# Side-chain substitutions in a nanobody designed against a GFA family protein

The starting design is a nanobody (VHH) of 116 residues, modelled against a GFA family protein from Thiosocius teredinicola. All structures and binding outcomes described here are computational estimates, and none has been measured.

Target sequence, possibly one domain of the protein: MPKQIIEGGCQCGAVRYVIEGEPIMAAICHCSTCRKANAAPAVAWAMFESGQVAFVAGQLKKYEASEEAIRGFCAECGTQISFEAEYLPGLIDITVGSFDKPESVQPSMHYWYSRHLSWAEFSDELPRYSEFPPVEQ

Starting binder sequence: QVQLVESGGGLVQPGGRLRLSCAASGFTSEIYLEQWYRQSPGTERELVAAITNVEKKTDYGDSVKGRFTISRDNAKTTVYLEMNSLKPEDTATYYCSALPRGGFYWGRGTQVTVSS

The two are predicted to dock like this:
């Protein structure tokens, strides 16, 4: 597999990261907590091993979204950057919208589609899973 | 053809023990994460345990911490769940899952029933 470099960060530039290698998976999440945290109808995530991601400027402020989950964001401008959970140990999700080149990664599915907003429909033909982790029907 | 096959389920008394196995075959890429989930009728699947390939990190659901242990036999490509001090609340279908590149795969499940 060709080696990939992904660069990104927050809107204001205080937080910057570099990611080496391909994501394990990429998907669009429709759950209510991603919607509230990002103030958006859905959020595109790319999942990596934690060791693939290096923060090269600044550091994330952390919000404990639950006893099992932590969201990382820029304290200066509010950009949502990361999601980590105890049920995915050693893995980290990064918002595709915070990539410098968000088209370098293509989501392959939707999950938590049971929570999707009826007015925010995507035209793709990707599989839509009702929950996470996705389960084939 | 990719397969995950669970085994080791059965009927056990409260306080008893079981060892579940998940045999993986047909995977052509690295598996980053393997998990055990459980589900009772009418409920959502609940995480029981997780183990990563890299760094060998593990995690457990709160209701099973200290009683269940996940492990992997890399020589046989098998993941285990050792279940001790079983309670009636542990009654469920137990599923293993694996995450290679591209998304999750699931086994068909094995039934565990804890009843006197």
């Amino acid at each position: 597999m060709p080696k990939q470099i992904i660069e990104g960060g927050c809107q204001c530039g205080a937080v910057r990261y570099v990611i080496e290698g391909e994501p394990i998976m990429a998907a669009i999440c429709h759950c209510s907590t991603c919607r509230k945290a990002n103030a958006a109808p859905a959020v595109a995530w790319a999942m990596f091993e934690s060791g693939q991601v290096a923060f090269v400027a600044g550091q994330l402020k952390k919000y404990e979204a639950s006893e099992e989950a932590i969201r990382g964001f820029c304290a200066e401008c509010g950009t949502q950057i990361s999601f980590e959970a105890e049920y995915l140990p050693g893995l980290i999700d990064i918002t595709v919208g915070s990539f410098d080149k968000p088209e370098s990664v293509q989501p392959s599915m939707h999950y938590w589609y049971s929570r999707h907003l009826s007015w925010a429909e995507f035209s793709d033909e990707l599989p839509r899973y009702s929950e996470f982790p996705p389960v084939e029907q | 053809q990719v397969q995950l096959v669970e085994s080791g389920g059965g009927l056990v008394q409260p306080g008893g023990r079981l060892r579940l196995s998940c045999a993986a075959s047909g995977f052509t890429s690295e598996i980053y994460l393997e998990q055990w989930y459980r589900q009772s009728p009418g409920t959502e699947r609940e995480l029981v345990a997780a183990i990563t390939n890299v760094e060998k990190k593990t995690d457990y659901g709160d209701s099973v911490k200290g009683r269940f242990t996940i492990s992997r036999d890399n020589a046989k490509t098998t993941v285990y769940l050792e279940m001790n001090s079983l309670k009636p609340e542990d009654t469920a279908t137990y599923y293993c899952s694996a995450l290679p590149r591209g998304g999750f795969y699931w086994g068909r499940g094995t039934q565990v029933t804890v009843s006197s």

Residues are numbered sequentially along each chain, without an antibody numbering scheme. The binder's CDR3 lies along the target's Glu22 to Met25, where binder Arg101 forms a salt bridge with Glu22, Gly102 makes a backbone hydrogen bond with Ile24, and Leu99 rests against Ile24. Tyr32 of CDR1 also meets target Ile24, as well as Glu49. Binder Leu33, Gln35, Leu47 and several CDR2 residues face the target loop from Glu86 to Leu91, while binder Tyr37, Phe104 and Trp106 lie against the target's Phe132 to Val135. Several acidic binder residues, including Glu30, Glu44 and Asp59, sit near target glutamates. Each step modifies the running best, initially this design, and is compared with it.

1. Binding of the target after Thr52→Ser is predicted to improve. This CDR2 residue lies against target Pro89 before and after, but binder Leu33 now also reaches target Leu88, and binder Val54 reaches target Glu49. Removing the threonine methyl group may let the neighbouring loops settle closer to the target. The variant becomes the running best.

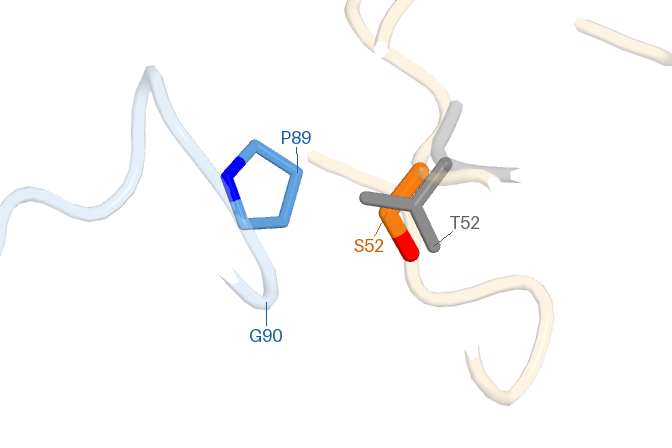
Thr52→Ser near target Pro89 and Gly90, with the old side chain gray, the new one orange and target residues blue, as in all close-ups. In every panel, a dashed line is a polar contact in that particular model; a bond that most other predictions lack is treated as absent in the text.

2. The Leu33→Val + Gln35→Arg + Asp59→Asn + Phe104→Leu variant may well bind far less tightly than the running best, according to the prediction. Asn59 removes a like charge beside target Glu86, and Val33 keeps its partners, but Arg35 loses the hydrogen bond to the backbone of target Tyr87. In CDR3, Leu104 retains target Phe132 while giving up Met25, Pro133 and Pro134, and binder Tyr37 and Arg45 lose contact nearby. Loss of the broad aromatic ring is a plausible cause, though it is not isolated.

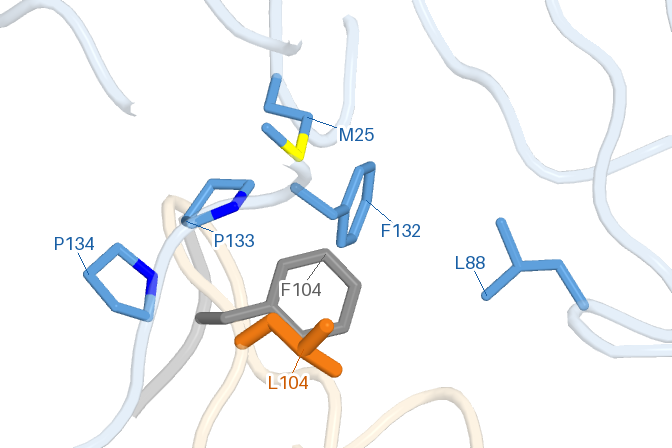
Phe104→Leu with target Met25, Leu88, Phe132, Pro133 and Pro134.

3. Predicted binding with Leu33→Phe worsens sharply. The CDR1 leucine fits against target Leu88, Pro89 and Leu91, whereas the phenylalanine variant cannot be placed reliably on the target. Both side chains are hydrophobic, so the likely difficulty is shape, with a rigid ring too bulky for the space.

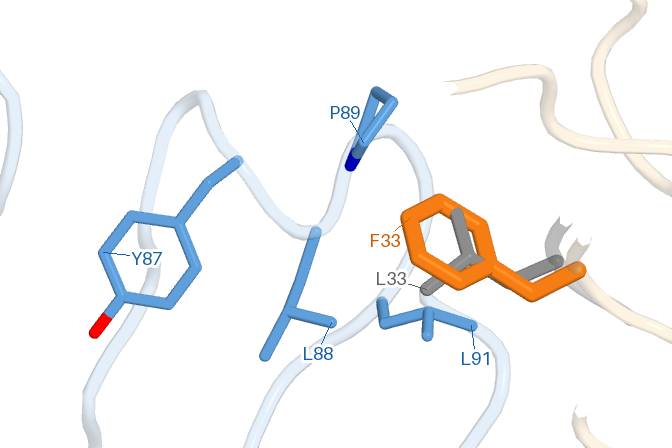
Leu33→Phe beside target Tyr87, Leu88, Pro89 and Leu91.

4. After Tyr32→Ser + Asn53→Ser + Gly102→Lys + Phe104→Ser, computed binding deteriorates greatly. No dependable binding geometry emerges. The serines at 32 and 104 remove rings that covered target Ile24 and the patch around Phe132, and lysine adds bulk where the binder's backbone bonds to Ile24. Any of these could be responsible, while Asn53 had no consistent contact to lose.

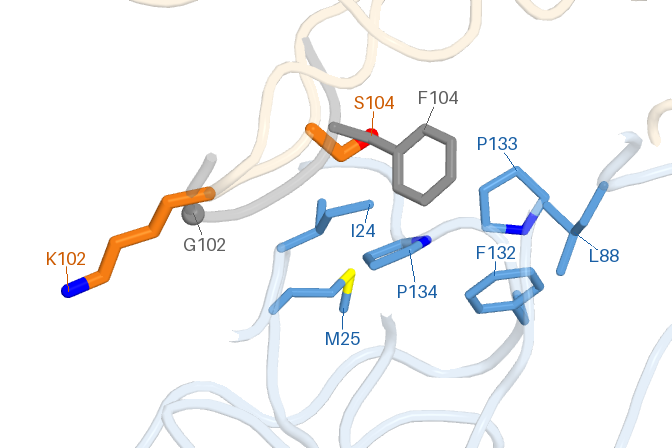
Phe104→Ser and Gly102→Lys laid onto the earlier pose, near target Ile24, Met25 and Phe132 to Pro134.

5. The Tyr32→Val + Ser52→Arg + Leu99→Phe variant is expected to bind much more weakly than the running best. Its placement on the target is uncertain. Binder residues 32 and 99 both bordered target Ile24, and one shrinks as the other grows, while a long arginine replaces the small serine beside target Pro89. Poor steric fit seems likely, but the effects cannot be separated.

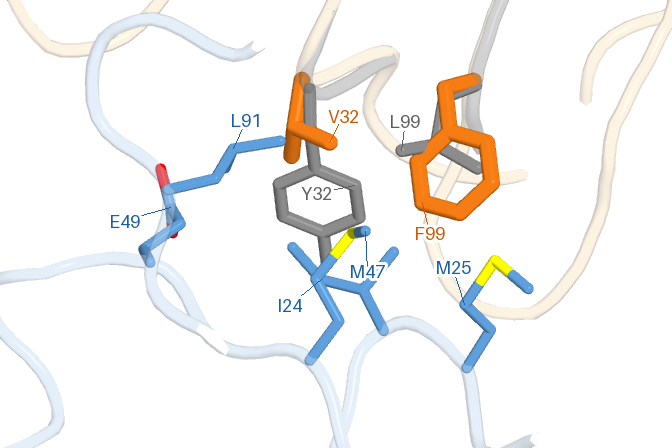
Leu99→Phe and Tyr32→Val laid onto the earlier pose, near target Ile24, Met25, Met47, Glu49 and Leu91.

6. Modelled binding with Tyr32→Arg + Leu33→Met + Ser52→Ala worsens. Arg32 keeps contact with target Ile24 and gains a salt bridge to Glu49, and Ala52 stays against target Pro89. However, Met33 no longer reaches Pro89, and binder Arg101 loses a hydrogen bond to the backbone of target Glu22. The new charge pair apparently does not make up for the other changes.

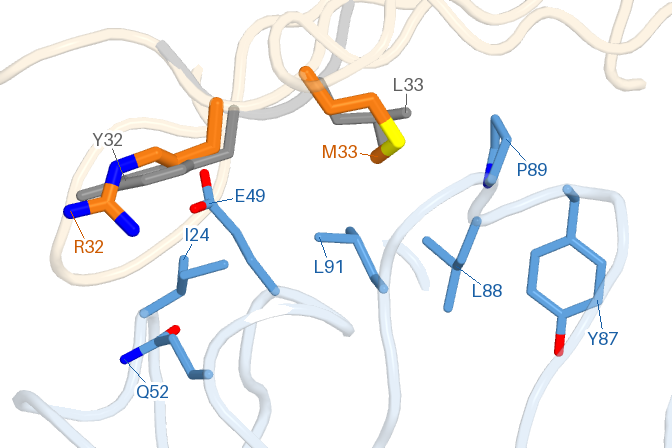
Leu33→Met and Tyr32→Arg with target Ile24, Glu49, Leu88, Pro89 and Leu91.

7. Binding after Ala50→Tyr + Asp59→Ile + Leu99→Val + Arg101→Tyr is predicted to deteriorate severely. The model finds no trustworthy arrangement of the two chains. Tyr101 cannot reproduce the arginine's salt bridge to target Glu22, Val99 offers less reach toward target Ile24, and Tyr50 may crowd target Pro89. Any benefit of removing the aspartate near target Glu86 is obscured.

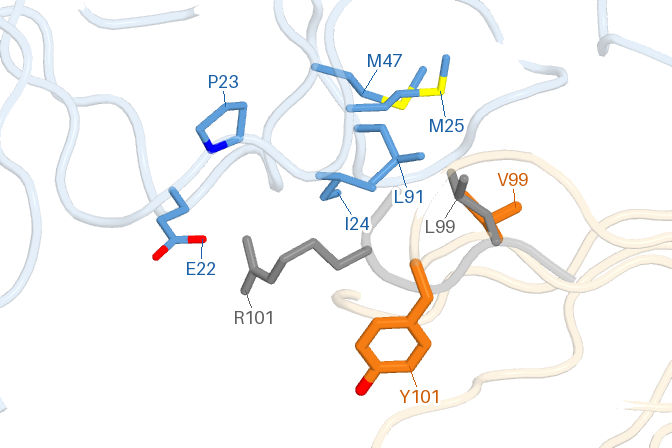
Arg101→Tyr and Leu99→Val laid onto the earlier pose, near target Glu22 to Met25.

8. The Gln35→Tyr + Ser52→Trp + Leu99→Ile + Arg101→Phe variant may well bind far less tightly in the model. It too lacks a well-defined position. Aromatic rings replace the binder's polar partners for the target's Tyr87 backbone and Glu22, tryptophan fills the small site beside target Pro89, and the branch point of residue 99 shifts. Added hydrophobic bulk seems a poor exchange for these specific contacts.

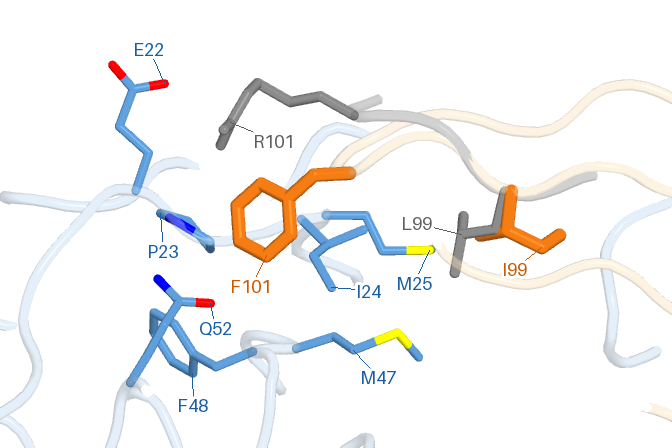
Arg101→Phe and Leu99→Ile laid onto the earlier pose, near target Glu22 to Met25 and Met47.

9. Computed binding with Leu99→Phe worsens greatly. The leucine rested against target Ile24, and replacing it is enough to leave the complex without a reliable geometry. This CDR3 site probably has little room for a ring, and the substitution could by itself account for the result of step 5.

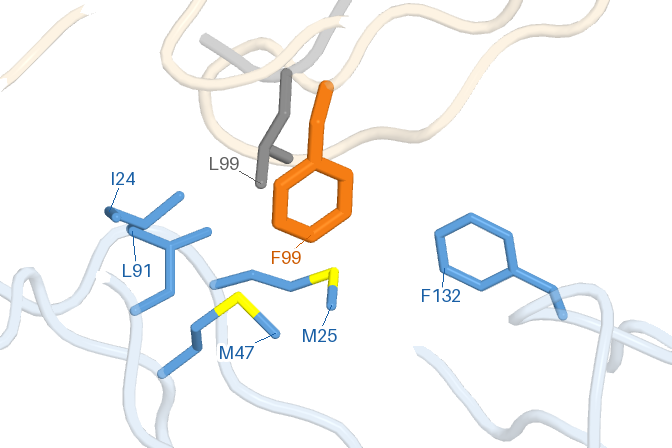
Leu99→Phe among target Ile24, Met25, Met47, Leu91 and Phe132.

10. After Tyr32→Arg + Ser52→Arg + Asn53→Gly + Gly103→Ser, predicted binding deteriorates markedly. The binder cannot be positioned with confidence. Arg32 was compatible with a defined complex in step 6, and binder Asn53 and Gly103 made little or no contact. Suspicion therefore falls on arginine crowding target Pro89 from position 52, although this is not tested alone.

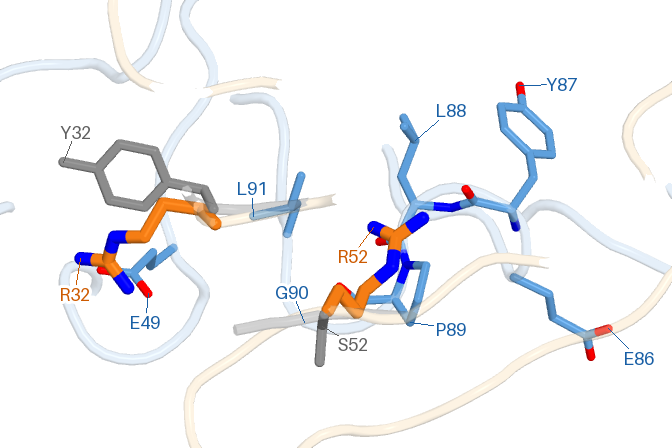
Tyr32→Arg and Ser52→Arg laid onto the earlier pose, near target Glu49 and Glu86 to Leu91.

11. Taken alone, the Val54→Ala variant is predicted to bind about as tightly as the running best. The shorter CDR2 side chain loses its contact with target Glu49, while binder Arg101 gains one with target Ile24. A valine against a charged residue probably contributes little. The running best remains the design from step 1.

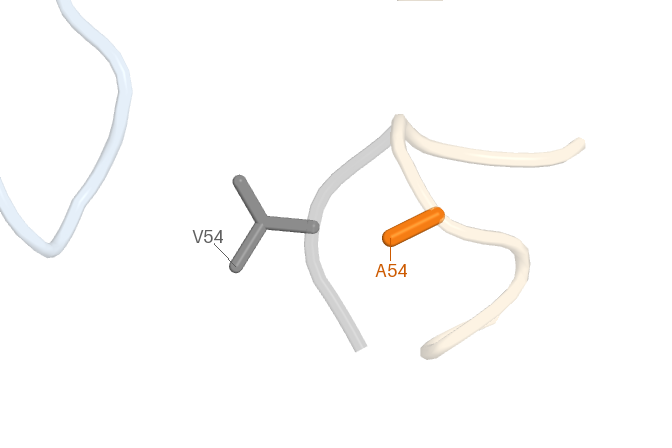
Val54→Ala with the old binder laid onto the new pose and no target residue close enough to be drawn.

12. Modelled binding with Glu30→Lys + Glu34→Met + Val54→Ala + Gly103→Ser improves. In CDR1, Lys30 turns a like-charge approach to target Glu49 into a salt bridge. Met34 and Ala54 have no lasting target contact, Ser103 only grazes target Met109, and binder Arg45 loses target Val135. The charge reversal is the most natural explanation, though only Val54→Ala has been tested separately. All four substitutions enter the running best.

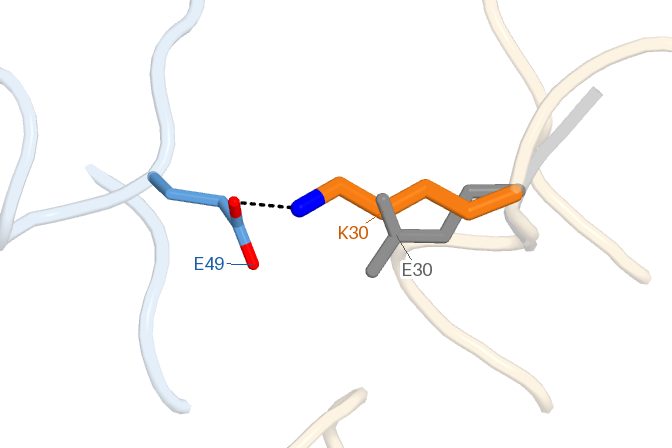
Glu30→Lys beside target Glu49.

13. Binding after Glu55→Lys is predicted to deteriorate. Neither side chain at this CDR2 position makes a consistent target contact, and the only gain is binder Lys57 resting against target Pro89. The contacts do not explain the decline, and the running best is unchanged.

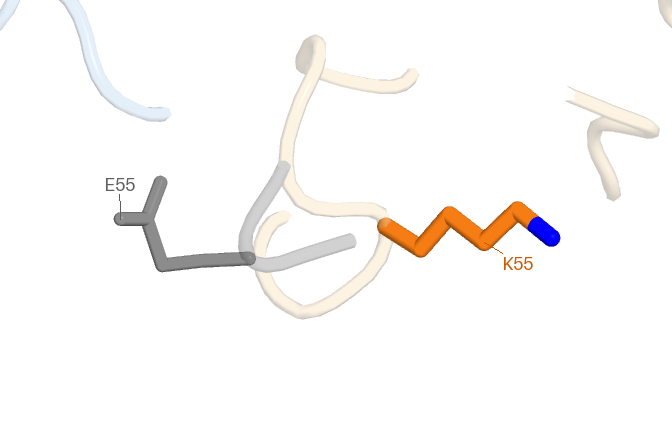
Glu55→Lys with the old binder laid onto the new pose and no target residue close enough to be drawn.

14. The Tyr32→Ile + Lys57→Ile + Arg101→Thr variant is expected to bind far less tightly than the running best. Ile32 keeps the tyrosine's partners, but Thr101 trades the salt bridge to target Glu22 and the hydrogen bond to the Pro23 backbone for contact with Ile24. Ile57 loses a faint contact, binder Thr58 gains target Pro89, and binder Leu33 loses target Leu91. The missing arginine interactions and the smaller residue 32 may both contribute.

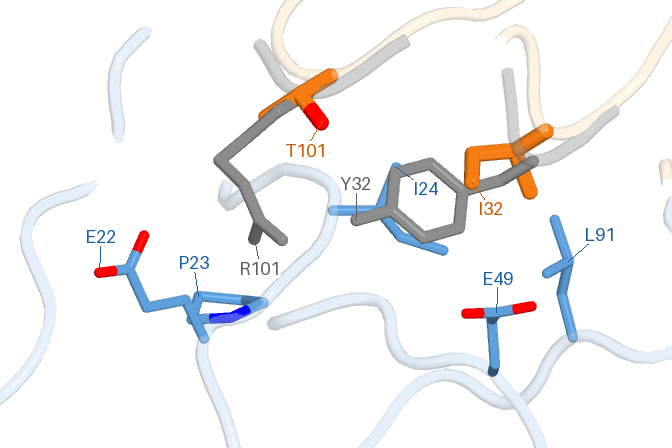
Tyr32→Ile and Arg101→Thr with target Glu22, Pro23, Ile24, Glu49 and Leu91.

15. Predicted binding with Ile51→Phe + Thr58→Asn + Arg101→Pro worsens steeply. Proline has neither a charge nor a hydrogen-bond donor, and it only brushes target Ile24 where arginine engaged Glu22 and Pro23. The CDR2 substitutions lose marginal contacts with target Pro89, although binder Ser52 gains a hydrogen bond to its backbone. The arginine again appears important, without being isolated.

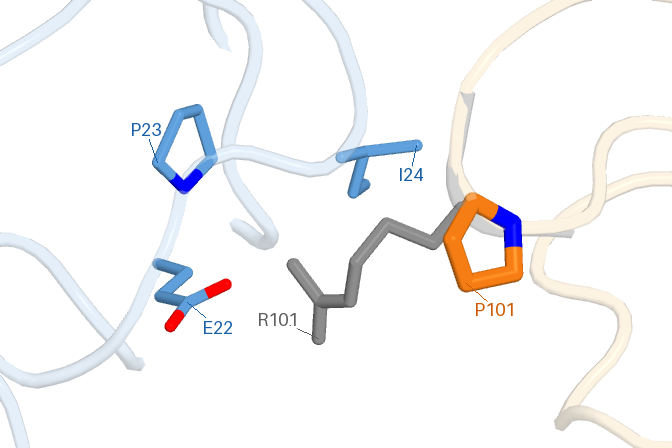
Arg101→Pro beside target Glu22, Pro23 and Ile24.

16. After Glu55→Lys + Lys56→Asp + Ser103→Arg, computed binding improves. Where serine scarcely reached target Met109, Arg103 extends from CDR3 to form a salt bridge with target Glu136. Binder residues 55 and 56 remain without steady contacts. Since Glu55→Lys alone was unfavourable, the gain plausibly comes from the new bridge, though Asp56 may also offset the charge of Lys55. All three substitutions are carried forward.

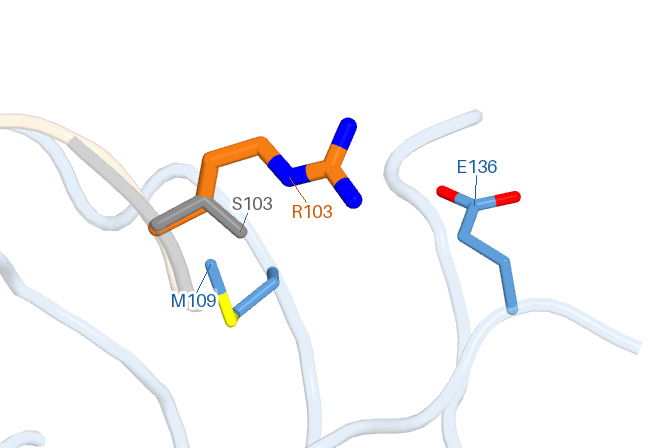
Ser103→Arg with target Met109 and Glu136.

17. The Lys30→Asn + Tyr32→Asp + Phe104→Leu variant may well bind much less tightly than the running best, as modelled. No reliable complex is obtained. Asn30 cannot form the salt bridge to target Glu49, Asp32 brings a negative charge toward that same glutamate, and Leu104 removes the ring from the patch around target Phe132. Each is a credible contributor.

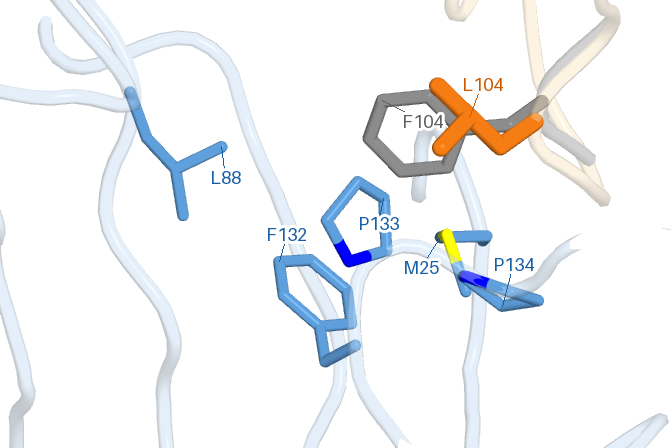
Phe104→Leu laid onto the earlier pose, near target Met25, Leu88 and Phe132 to Pro134.

18. Predicted binding with Tyr32→Thr worsens greatly. Threonine still touches target Ile24 and Glu49, so the identity of the partners does not explain the loss. The tyrosine ring presumably covers them more fully, which would fit the poorer outcome of every variant that replaces it.

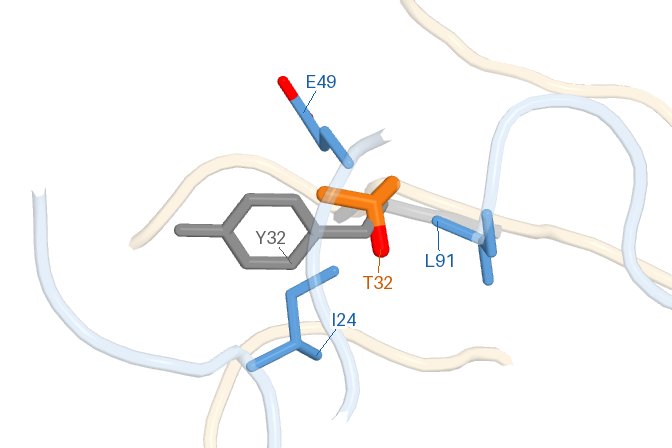
Tyr32→Thr with target Ile24, Glu49 and Leu91.

The best design overall is that of step 16, which has a confidently modelled interface and is predicted to bind far better than the start. Its net changes are Glu30→Lys + Glu34→Met + Thr52→Ser + Val54→Ala + Glu55→Lys + Lys56→Asp + Gly103→Arg.

Final binder sequence: QVQLVESGGGLVQPGGRLRLSCAASGFTSKIYLMQWYRQSPGTERELVAAISNAKDKTDYGDSVKGRFTISRDNAKTTVYLEMNSLKPEDTATYYCSALPRGRFYWGRGTQVTVSS

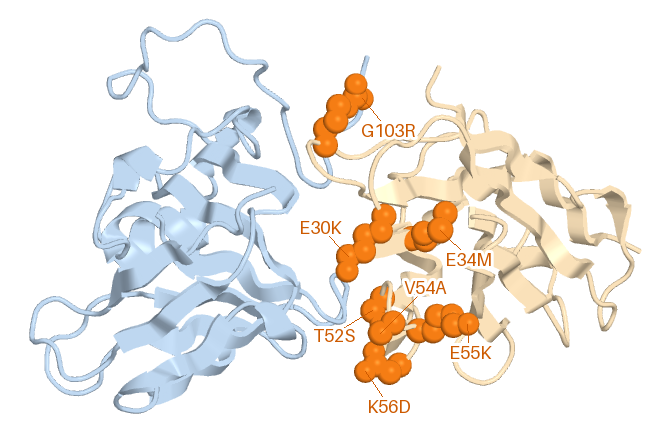
The whole final complex, with the target pale blue, the binder pale orange and side chains that differ from the start as orange spheres.

For this target, the predictions favor a closely fitted hydrophobic centre bordered by positive charges. The clearest evidence, from single substitutions, supports binder Tyr32 and Leu99 against target Ile24, Leu33 against target Leu88, Pro89 and Leu91, and a small serine at 52 beside Pro89. Combined substitutions suggest keeping the ring of binder Phe104 against target Met25 and Phe132 to Pro134, along with the hydrogen bonds from binder Gly102 and Gln35 to the backbone of target Ile24 and Tyr87. Binder Trp106 lies along target Pro133 to Val135 but was never varied.

At the border, the predictions favor basic side chains that reach a particular target glutamate: Lys30 for Glu49, Arg101 for Glu22 and Arg103 for Glu136. They weigh against phenylalanine at binder positions 33 and 99, and probably against bulk at 52 and the loss of Arg101 or Phe104. They also argue against giving up the Tyr32 ring, even for a salt bridge, and against assuming that a positive charge helps where it has no partner on the target.